The starting design was a nanobody modelled against a bacterial DUF1287 domain-containing protein, which it met mainly through CDR2 and CDR3.

Target sequence: MKIKFILFFAFFTYFYSLQAQENKLSFAALELTKNKVTYDPSYFSIPYPKGDVPKGKGVCTDVIIRAYRKLGIDLQQEVHEDMKANFSLYPKIWGLKRTDTNIDHRRVPNLMTFFKRKGTVKKITLNPNNYLPGDIVCWSLEGGLTHIGIVSSKKSPTNNKRYLIVHNIGLGQVLEDCLFNFKIIGHYRYMTNIGIMTK

Starting binder: QVQLQESGGGVVGPGGSLRLACAFSGRTSGIKTAAWFRQTPGEERDFVAAILTRYGSTSYGDFVEGRFTITRDNAKNTVNLQMNFLKPEDTADYYCAASENFTAREKYDYWGQGTQVTVSS

In silico complex, binder last:
Amino acid sequence: MKIKFILFFAFFTYFYSLQAQENKLSFAALELTKNKVTYDPSYFSIPYPKGDVPKGKGVCTDVIIRAYRKLGIDLQQEVHEDMKANFSLYPKIWGLKRTDTNIDHRRVPNLMTFFKRKGTVKKITLNPNNYLPGDIVCWSLEGGLTHIGIVSSKKSPTNNKRYLIVHNIGLGQVLEDCLFNFKIIGHYRYMTNIGIMTK
Amino acid sequence: QVQLQESGGGVVGPGGSLRLACAFSGRTSGIKTAAWFRQTPGEERDFVAAILTRYGSTSYGDFVEGRFTITRDNAKNTVNLQMNFLKPEDTADYYCAASENFTAREKYDYWGQGTQVTVSS
């Protein structure tokens, strides 16, 4: 009796902890909207690992990178290591023959490949109920540009079925009702297991 | 090369509303960001709102607190600021600005001459 109850309680607390981690990414993203950031697509030389572009600057991918950094996850390092070991599986759009720790994690197509390889690919639908806090969404913009953002826990004031997005499309790190404003080309969830009781 | 002209300023009581318009003329195709700023005499300009001309994404100054809405009117080639629930501290000269770069709060290339908003009790 007590042993079965303890095992059941431990399983429930582990499952609850996984749900809390998903909310933590949404919370981390919302905290970023308090920071003044100027959109700056310039190339920067940054430290490795744990490098960041100048604090007051960034592009759309830096929202994702900085949100995960608040959770102790260094996407610069994780993307670099996976891309170095699996370079042929990553997009060849830029004609490069080797990784670049300054920018590879800051390119949307590379993040999409990384999340497809290491995370969970979720459905791309027109149903707002399929997009939950802590999900990562990628869009195609006009002119063939790509964009990325984080689904927050804040509901749209005009549609209670839809969550607001944290992103930087040019005006800094903002919270906006824009989930379906552009064609969605990617939908991901990426979390490391917390308190792993695996096997 | 780009000219900006504000209109819609005036006098209103507390709690009232005004709608400002900024008309764009000249070579406007390179403009990526439009904004409203405000300034009281002797103070630095304060950021009110910005909008991306292509994507329509918006950003607001903290003091706005949901009271103002920036919009774009493609038919009239204007950027508008709807101001609701106006307070005496909203009294200022309001300036339209535009940039050829992505920016929210700084380094605007073009400025209008301003329109006065007065909120008097």
């Amino acid at each position: 009796m007590k042993i079965k109850f303890i095992l059941f309680f431990a399983f429930f607390t582990y499952f609850y902890s996984l749900q809390a981690q998903e909310n933590k990414l949404s919370f981390a993203a919302l905290e970023l909207t308090k920071n003044k950031v100027t959109y700056d697509p310039s190339y920067f030389s940054i430290p490795y690992p744990k490098g960041d572009v100048p604090k007051g600057k960034g592009v759309c991918t830096d929202v994702i990178i900085r949100a995960y950094r608040k959770l102790g996850i260094d996407l610069q390092q994780e993307v670099h290591e996976d891309m170095k070991a699996n370079f042929s599986l990553y997009p060849k759009i830029w004609g490069l023959k080797r990784t670049d720790t300054n920018i590879d994690h800051r390119r949307v197509p590379n993040l999409m490949t990384f999340f497809k390889r290491k995370g969970t690919v979720k459905k791309i639908t027109l149903n707002p109920n399929n997009y939950l806090p802590g999900d990562i969404v990628c869009w195609s913009l006009e002119g063939g540009l790509t964009h990325i953002g984080i689904v927050s826990s804040k509901k749209s004031p005009t549609n209670n079925k839809r969550y607001l997005i944290v992103h930087n499309i040019g005006l800094g790190q903002v919270l906006e009702d824009c989930l379906f404003n552009f064609k969605i080309i990617g939908h991901y969830r990426y979390m490391t297991n917390i308190g792993i009781m695996t096997k | 090369q780009v000219q900006l002209q504000e209109s819609g300023g005036g006098v209103v009581g507390p709690g009232g509303s005004l709608r400002l318009a900024c008309a764009f003329s000249g070579r406007t195709s390179g403009i990526k960001t439009a904004a409203w700023f405000r300034q009281t005499p002797g103070e630095e300009r304060d950021f009110v709102a910005a909008i991306l001309t292509r994507y329509g994404s918006t950003s607001y100054g903290d003091f706005v607190e949901g009271r103002f809405t920036i919009t774009r009117d493609n038919a009239k080639n204007t950027v508008n600021l709807q101001m609701n629930f106006l307070k005496p501290e909203d009294t200022a000269d309001y300036y339209c600005a535009a940039s050829e770069n992505f920016t929210a709060r700084e380094k605007y290339d073009y400025w209008g001459q301003g329109t006065q908003v007065t909120v008097s009790s």

Residues are numbered sequentially along each chain, not by an antibody scheme. In CDR2, L52 lay against the target's I169–G170–L171 loop, S59 touched target L171, and Y55 covered a hydrophobic patch of target L141, I169 and F182. Binder R54 formed a salt bridge with target E142, and binder S57 hydrogen-bonded to target E176. From CDR3, F102 rested on target Y39 and G170, and A104 on target L171.

All structures and binding effects described here were computed, and none was measured. Each mutant was built from, and compared with, the best design so far, termed the template. Changes always refer to binder residues.

## Y55->D and T58->L

Following Y55->D and T58->L, the binder was predicted to bind far less tightly. No reliable pose emerged. Aspartate would put a charge on the hydrophobic patch that the tyrosine had covered, a plausible cost, although the change at the lightly engaged T58 may have contributed.

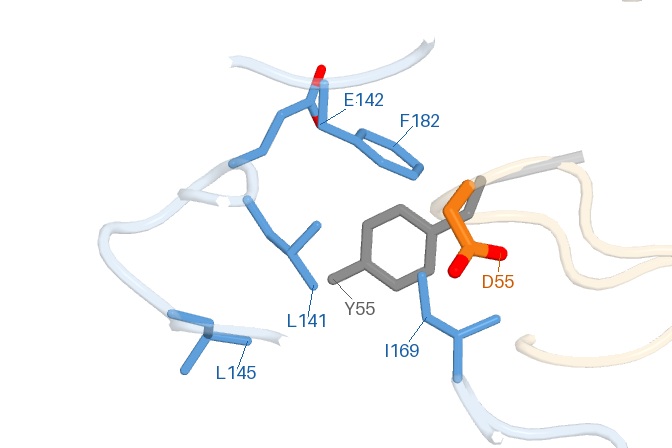
Y55->D overlaid on the template's pose, with the old side chain gray, the new one orange, and target L141, E142, I169 and F182 blue. In every panel, a dashed line is a polar contact in that particular model; the text follows the consensus of the predictions, so the two can differ.

## L52->D and S57->D

The computed effect of L52->D and S57->D on binding was a large reduction. The complex could not be modelled with confidence. One carboxylate replaced a leucine lying on target I169 and L171, and the other replaced a hydrogen-bond partner of target E176, suggesting both buried charge and repulsion.

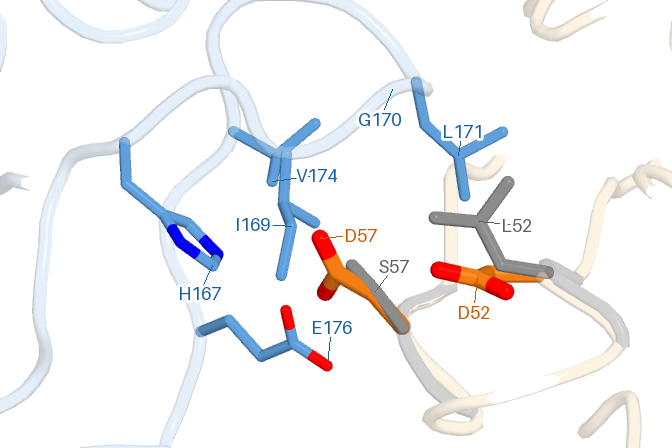
L52->D and S57->D overlaid on the template's pose, near target I169, G170, L171 and E176.

## I31->L and F102->L

For I31->L with F102->L, the predicted verdict was a gain. Binder position 31 had no stable contact before or after, and L102 kept the phenylalanine's partners, target Y39 and G170. Binder S59 gained contact with target V174, while R54 lost its salt bridge to target E142. These shifts did not clearly explain the gain. Both changes entered the template.

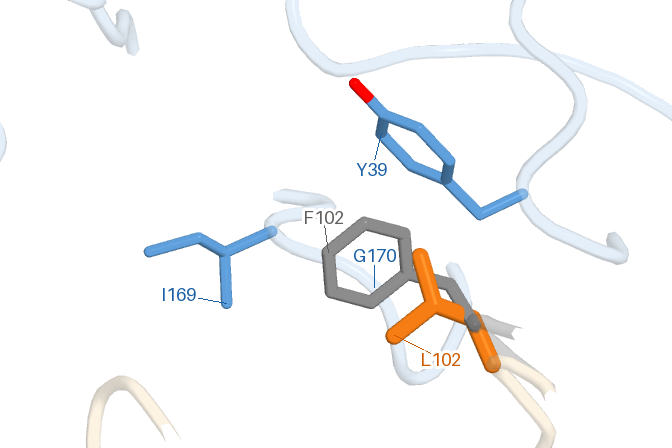
F102->L beside target Y39, I169 and G170.

## Y55->F

With Y55->F, the binder was expected to hold the target more tightly. The ring still covered target L141, I169 and F182, and now also touched E142. Removing the hydroxyl probably suited this largely nonpolar patch, since burying a polar group costs it its bonds to water. F55 was carried forward.

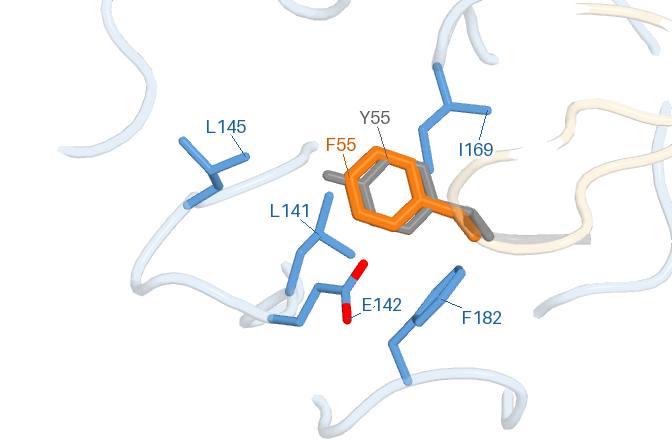
Y55->F among target L141, E142, L145, I169 and F182.

## T58->Y and L102->W

The modelled effect of T58->Y and L102->W was a large drop in binding. Y58 kept the backbone hydrogen bond to target E176, packed against that residue and bonded to the backbone of target D177. W102 touched target Y39 and G170, as leucine had. The contacts therefore left the loss unexplained.

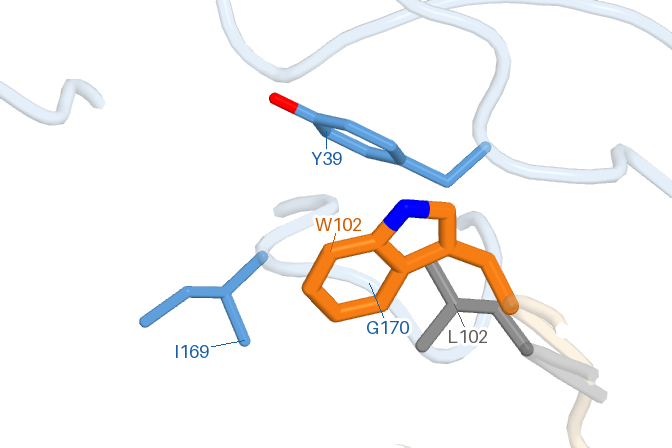
L102->W beside target Y39, I169 and G170.

## L52->S

L52->S was judged a loss in predicted binding. Leucine had covered target I169, G170 and L171, whereas serine only grazed L171. Binder F55, L102 and E106 also lost contacts with target E142, Y39 and K36, respectively. In this setting, a new hydrogen bond from binder S59 to the backbone of target L171 apparently did not compensate.

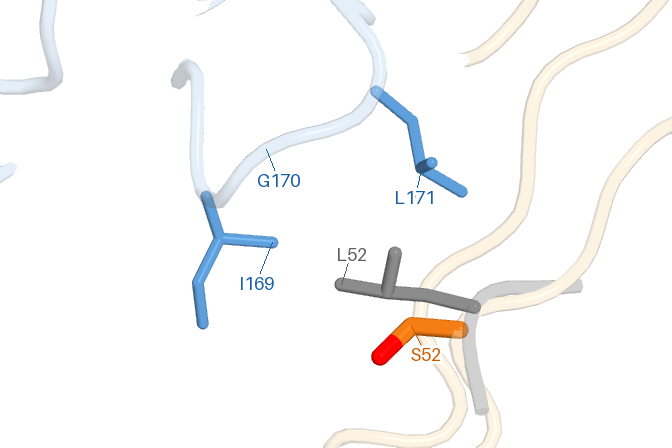
L52->S beside target I169, G170 and L171.

## A50->Y

After A50->Y, binding was predicted to be far weaker. Alanine had only just reached target L171, and the mutant had no dependable pose. There was probably too little room for an aromatic ring here.

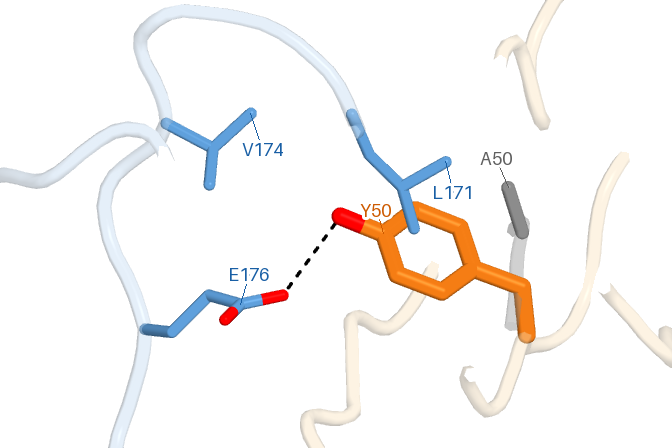
A50->Y near target L171, V174 and E176.

## L52->W

Against the template, L52->W sharply reduced computed binding. Leucine had fitted against target I169, G170 and L171, but the mutant could not be placed reliably. Tryptophan is also hydrophobic, so its bulk was the likelier problem.

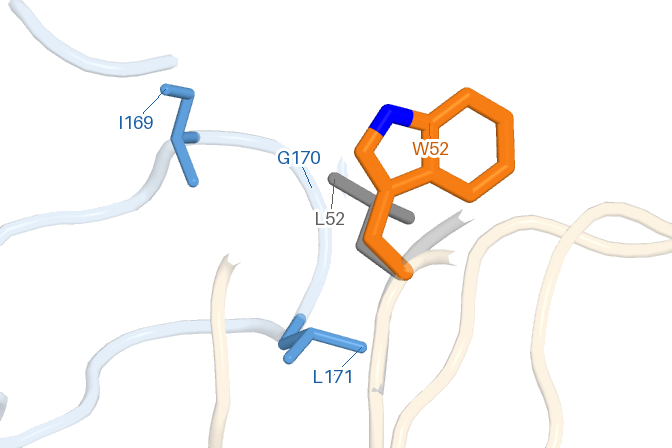
L52->W overlaid on the template's pose, beside target I169, G170 and L171.

## R54->Y and T58->N

The prediction for R54->Y with T58->N was a large loss. In the template, R54 was again paired with target E142, and the backbone of T58 bonded to target E176. Tyrosine could not preserve the salt bridge, but without a trustworthy pose the cost could not be assigned to either change.

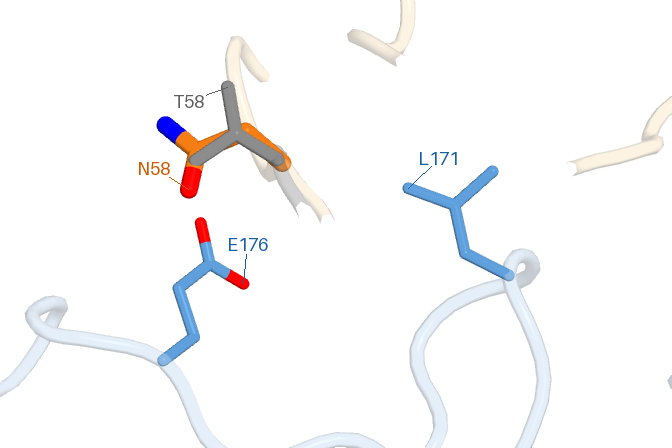
T58->N near target L171 and E176.

## T33->R and F55->K

Following T33->R and F55->K, the binder was expected to bind much more weakly. Its placement became uncertain. Lysine would bring a charge to target L141, I169 and F182 in place of a ring, and arginine might crowd target L171, which binder T33 had only brushed.

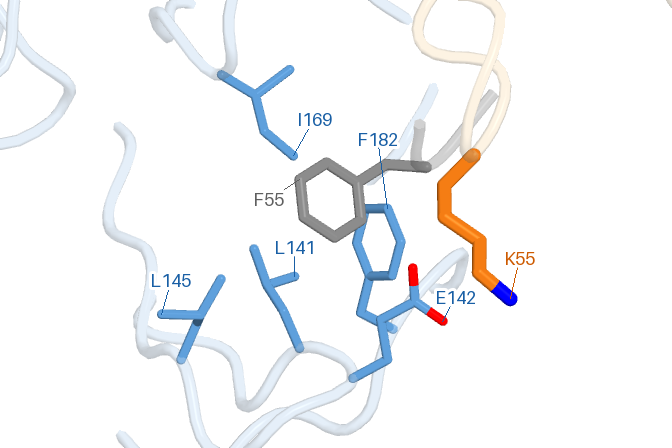
F55->K overlaid on the template's pose, among target L141, E142, I169 and F182.

## A50->P and G56->A

The predicted effect of A50->P and G56->A was a steep reduction in binding. The original residues had scarcely touched target L171 and E176, respectively, yet no convincing pose remained. Introducing proline and removing glycine both restrict the backbone, so the shape of CDR2 may have been disturbed.

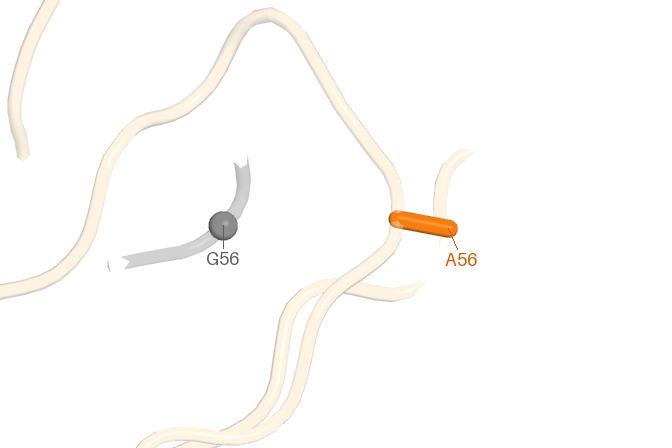
G56->A overlaid on the template's pose, with no target residue close enough to draw.

## S59->N and A104->L

For S59->N with A104->L, the computed verdict was a loss. N59 stayed against target V174 and added a hydrogen bond to the backbone of target L175. L104, however, only skimmed target L171 and V174, whereas alanine had sat closely on L171. That poorer fit may have outweighed the added bond.

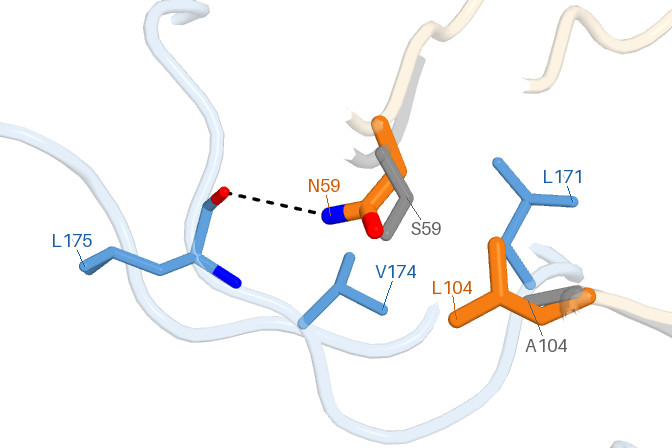
S59->N and A104->L near target L171, V174 and L175.

## T58->V and E106->K

With T58->V and E106->K, the binder was predicted to bind less tightly. V58 retained the backbone hydrogen bond to target E176. The charge reversal removed the salt bridge between binder E106 and target K36 and left K106 without a stable partner, a possible cause that was not tested alone.

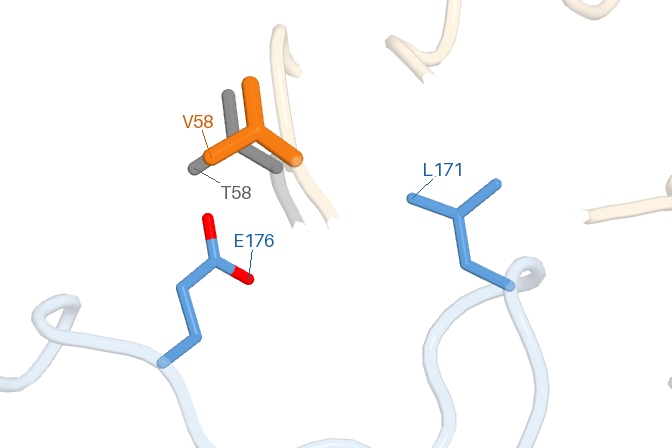
T58->V near target L171 and E176.

## R54->N

The effect of R54->N on modelled binding was a large reduction. The shorter, neutral asparagine lost the salt bridge to target E142 and found no lasting contact, while binder F55 also parted from E142. Arginine's reach, charge or both appeared to matter.

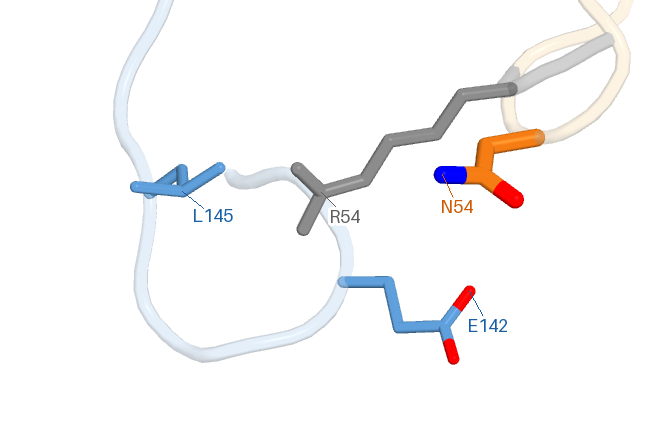
R54->N near target E142 and L145.

## L52->S and T53->S

The prediction for L52->S with T53->S was a large gain. S52 exchanged leucine's broader packing for a hydrogen bond to the backbone of target G170, while remaining against L171. Binder position 53 had no stable contact in either form. Binder R54 now lay against target Y39 and hydrogen-bonded to both it and the backbone of target I169. Binder F55, L102 and E106 lost contacts with target E142, G170 and K36, respectively.

Because L52->S alone had been unfavorable on the same template, T53->S made the difference, perhaps by letting the loop settle differently. Whether it would help without S52 was untested. Both changes were kept.

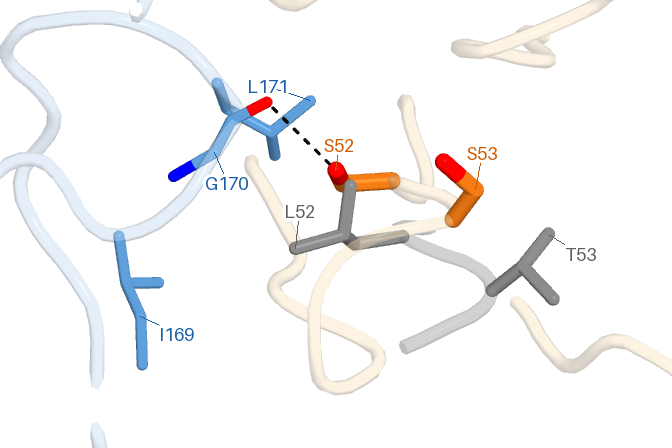
L52->S and T53->S beside target I169, G170 and L171.

## S52->Y and R105->V

After S52->Y and R105->V, far weaker binding was predicted. No pose was well supported. Tyrosine probably crowded the site where serine had bonded to target G170, consistent with the earlier tryptophan. Valine, in turn, could not reproduce arginine's hydrogen bonds to the backbone of target T33 and K34.

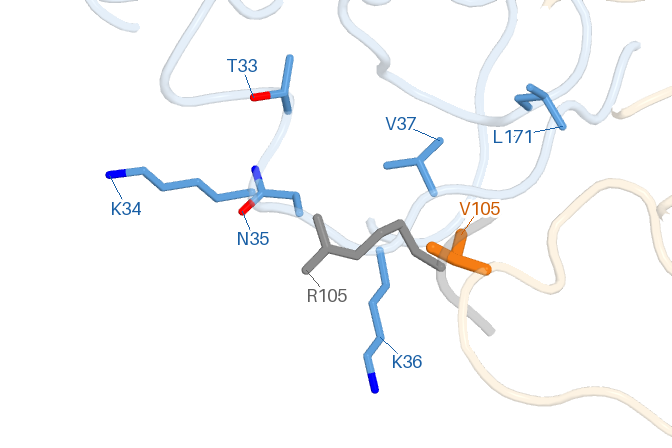
R105->V overlaid on the template's pose, near target T33, K34 and K36.

## The final design and the target's preferences

The best design carried I31->L, L52->S, T53->S, Y55->F and F102->L. It had a confidently modelled interface and was predicted to bind far better than the starting nanobody.

Final binder: QVQLQESGGGVVGPGGSLRLACAFSGRTSGLKTAAWFRQTPGEERDFVAAISSRFGSTSYGDFVEGRFTITRDNAKNTVNLQMNFLKPEDTADYYCAASENLTAREKYDYWGQGTQVTVSS

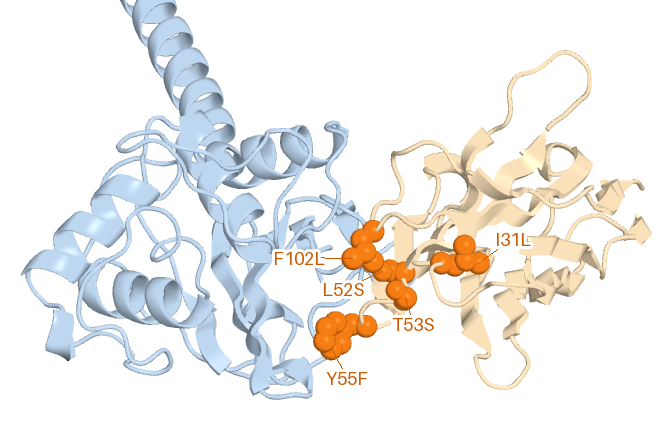
The final complex, with the target pale blue, the binder pale orange and side chains differing from the start as orange spheres.

The predictions favored a binder that held the target's I169–L171 loop between CDR2 and CDR3. In CDR2, this meant a nonpolar ring at 55 for target L141, L145, I169 and F182, and a long arginine at 54 reaching target Y39. Serine at 52 was favored only alongside serine at 53. Binder S57 and the T58 backbone bonded to target E176, and binder S59 rested on target V174. In CDR3, leucine at 102 and a small alanine at 104 combined packing with backbone hydrogen bonds to target Y39 and L171, respectively. The polar T103 and R105 bonded to the target backbone at V37 and at T33 and K34.

The predictions disfavored bulky aromatics at binder positions 50 and 52, and replacement of R54. Less certainly, since the changes came in pairs, they also disfavored charges at 52, 55 and 57, a more restricted CDR2 backbone, larger residues at 104, and loss of R105. Every mutant that altered T58 also fared worse, so the predictions gave no reason to replace it.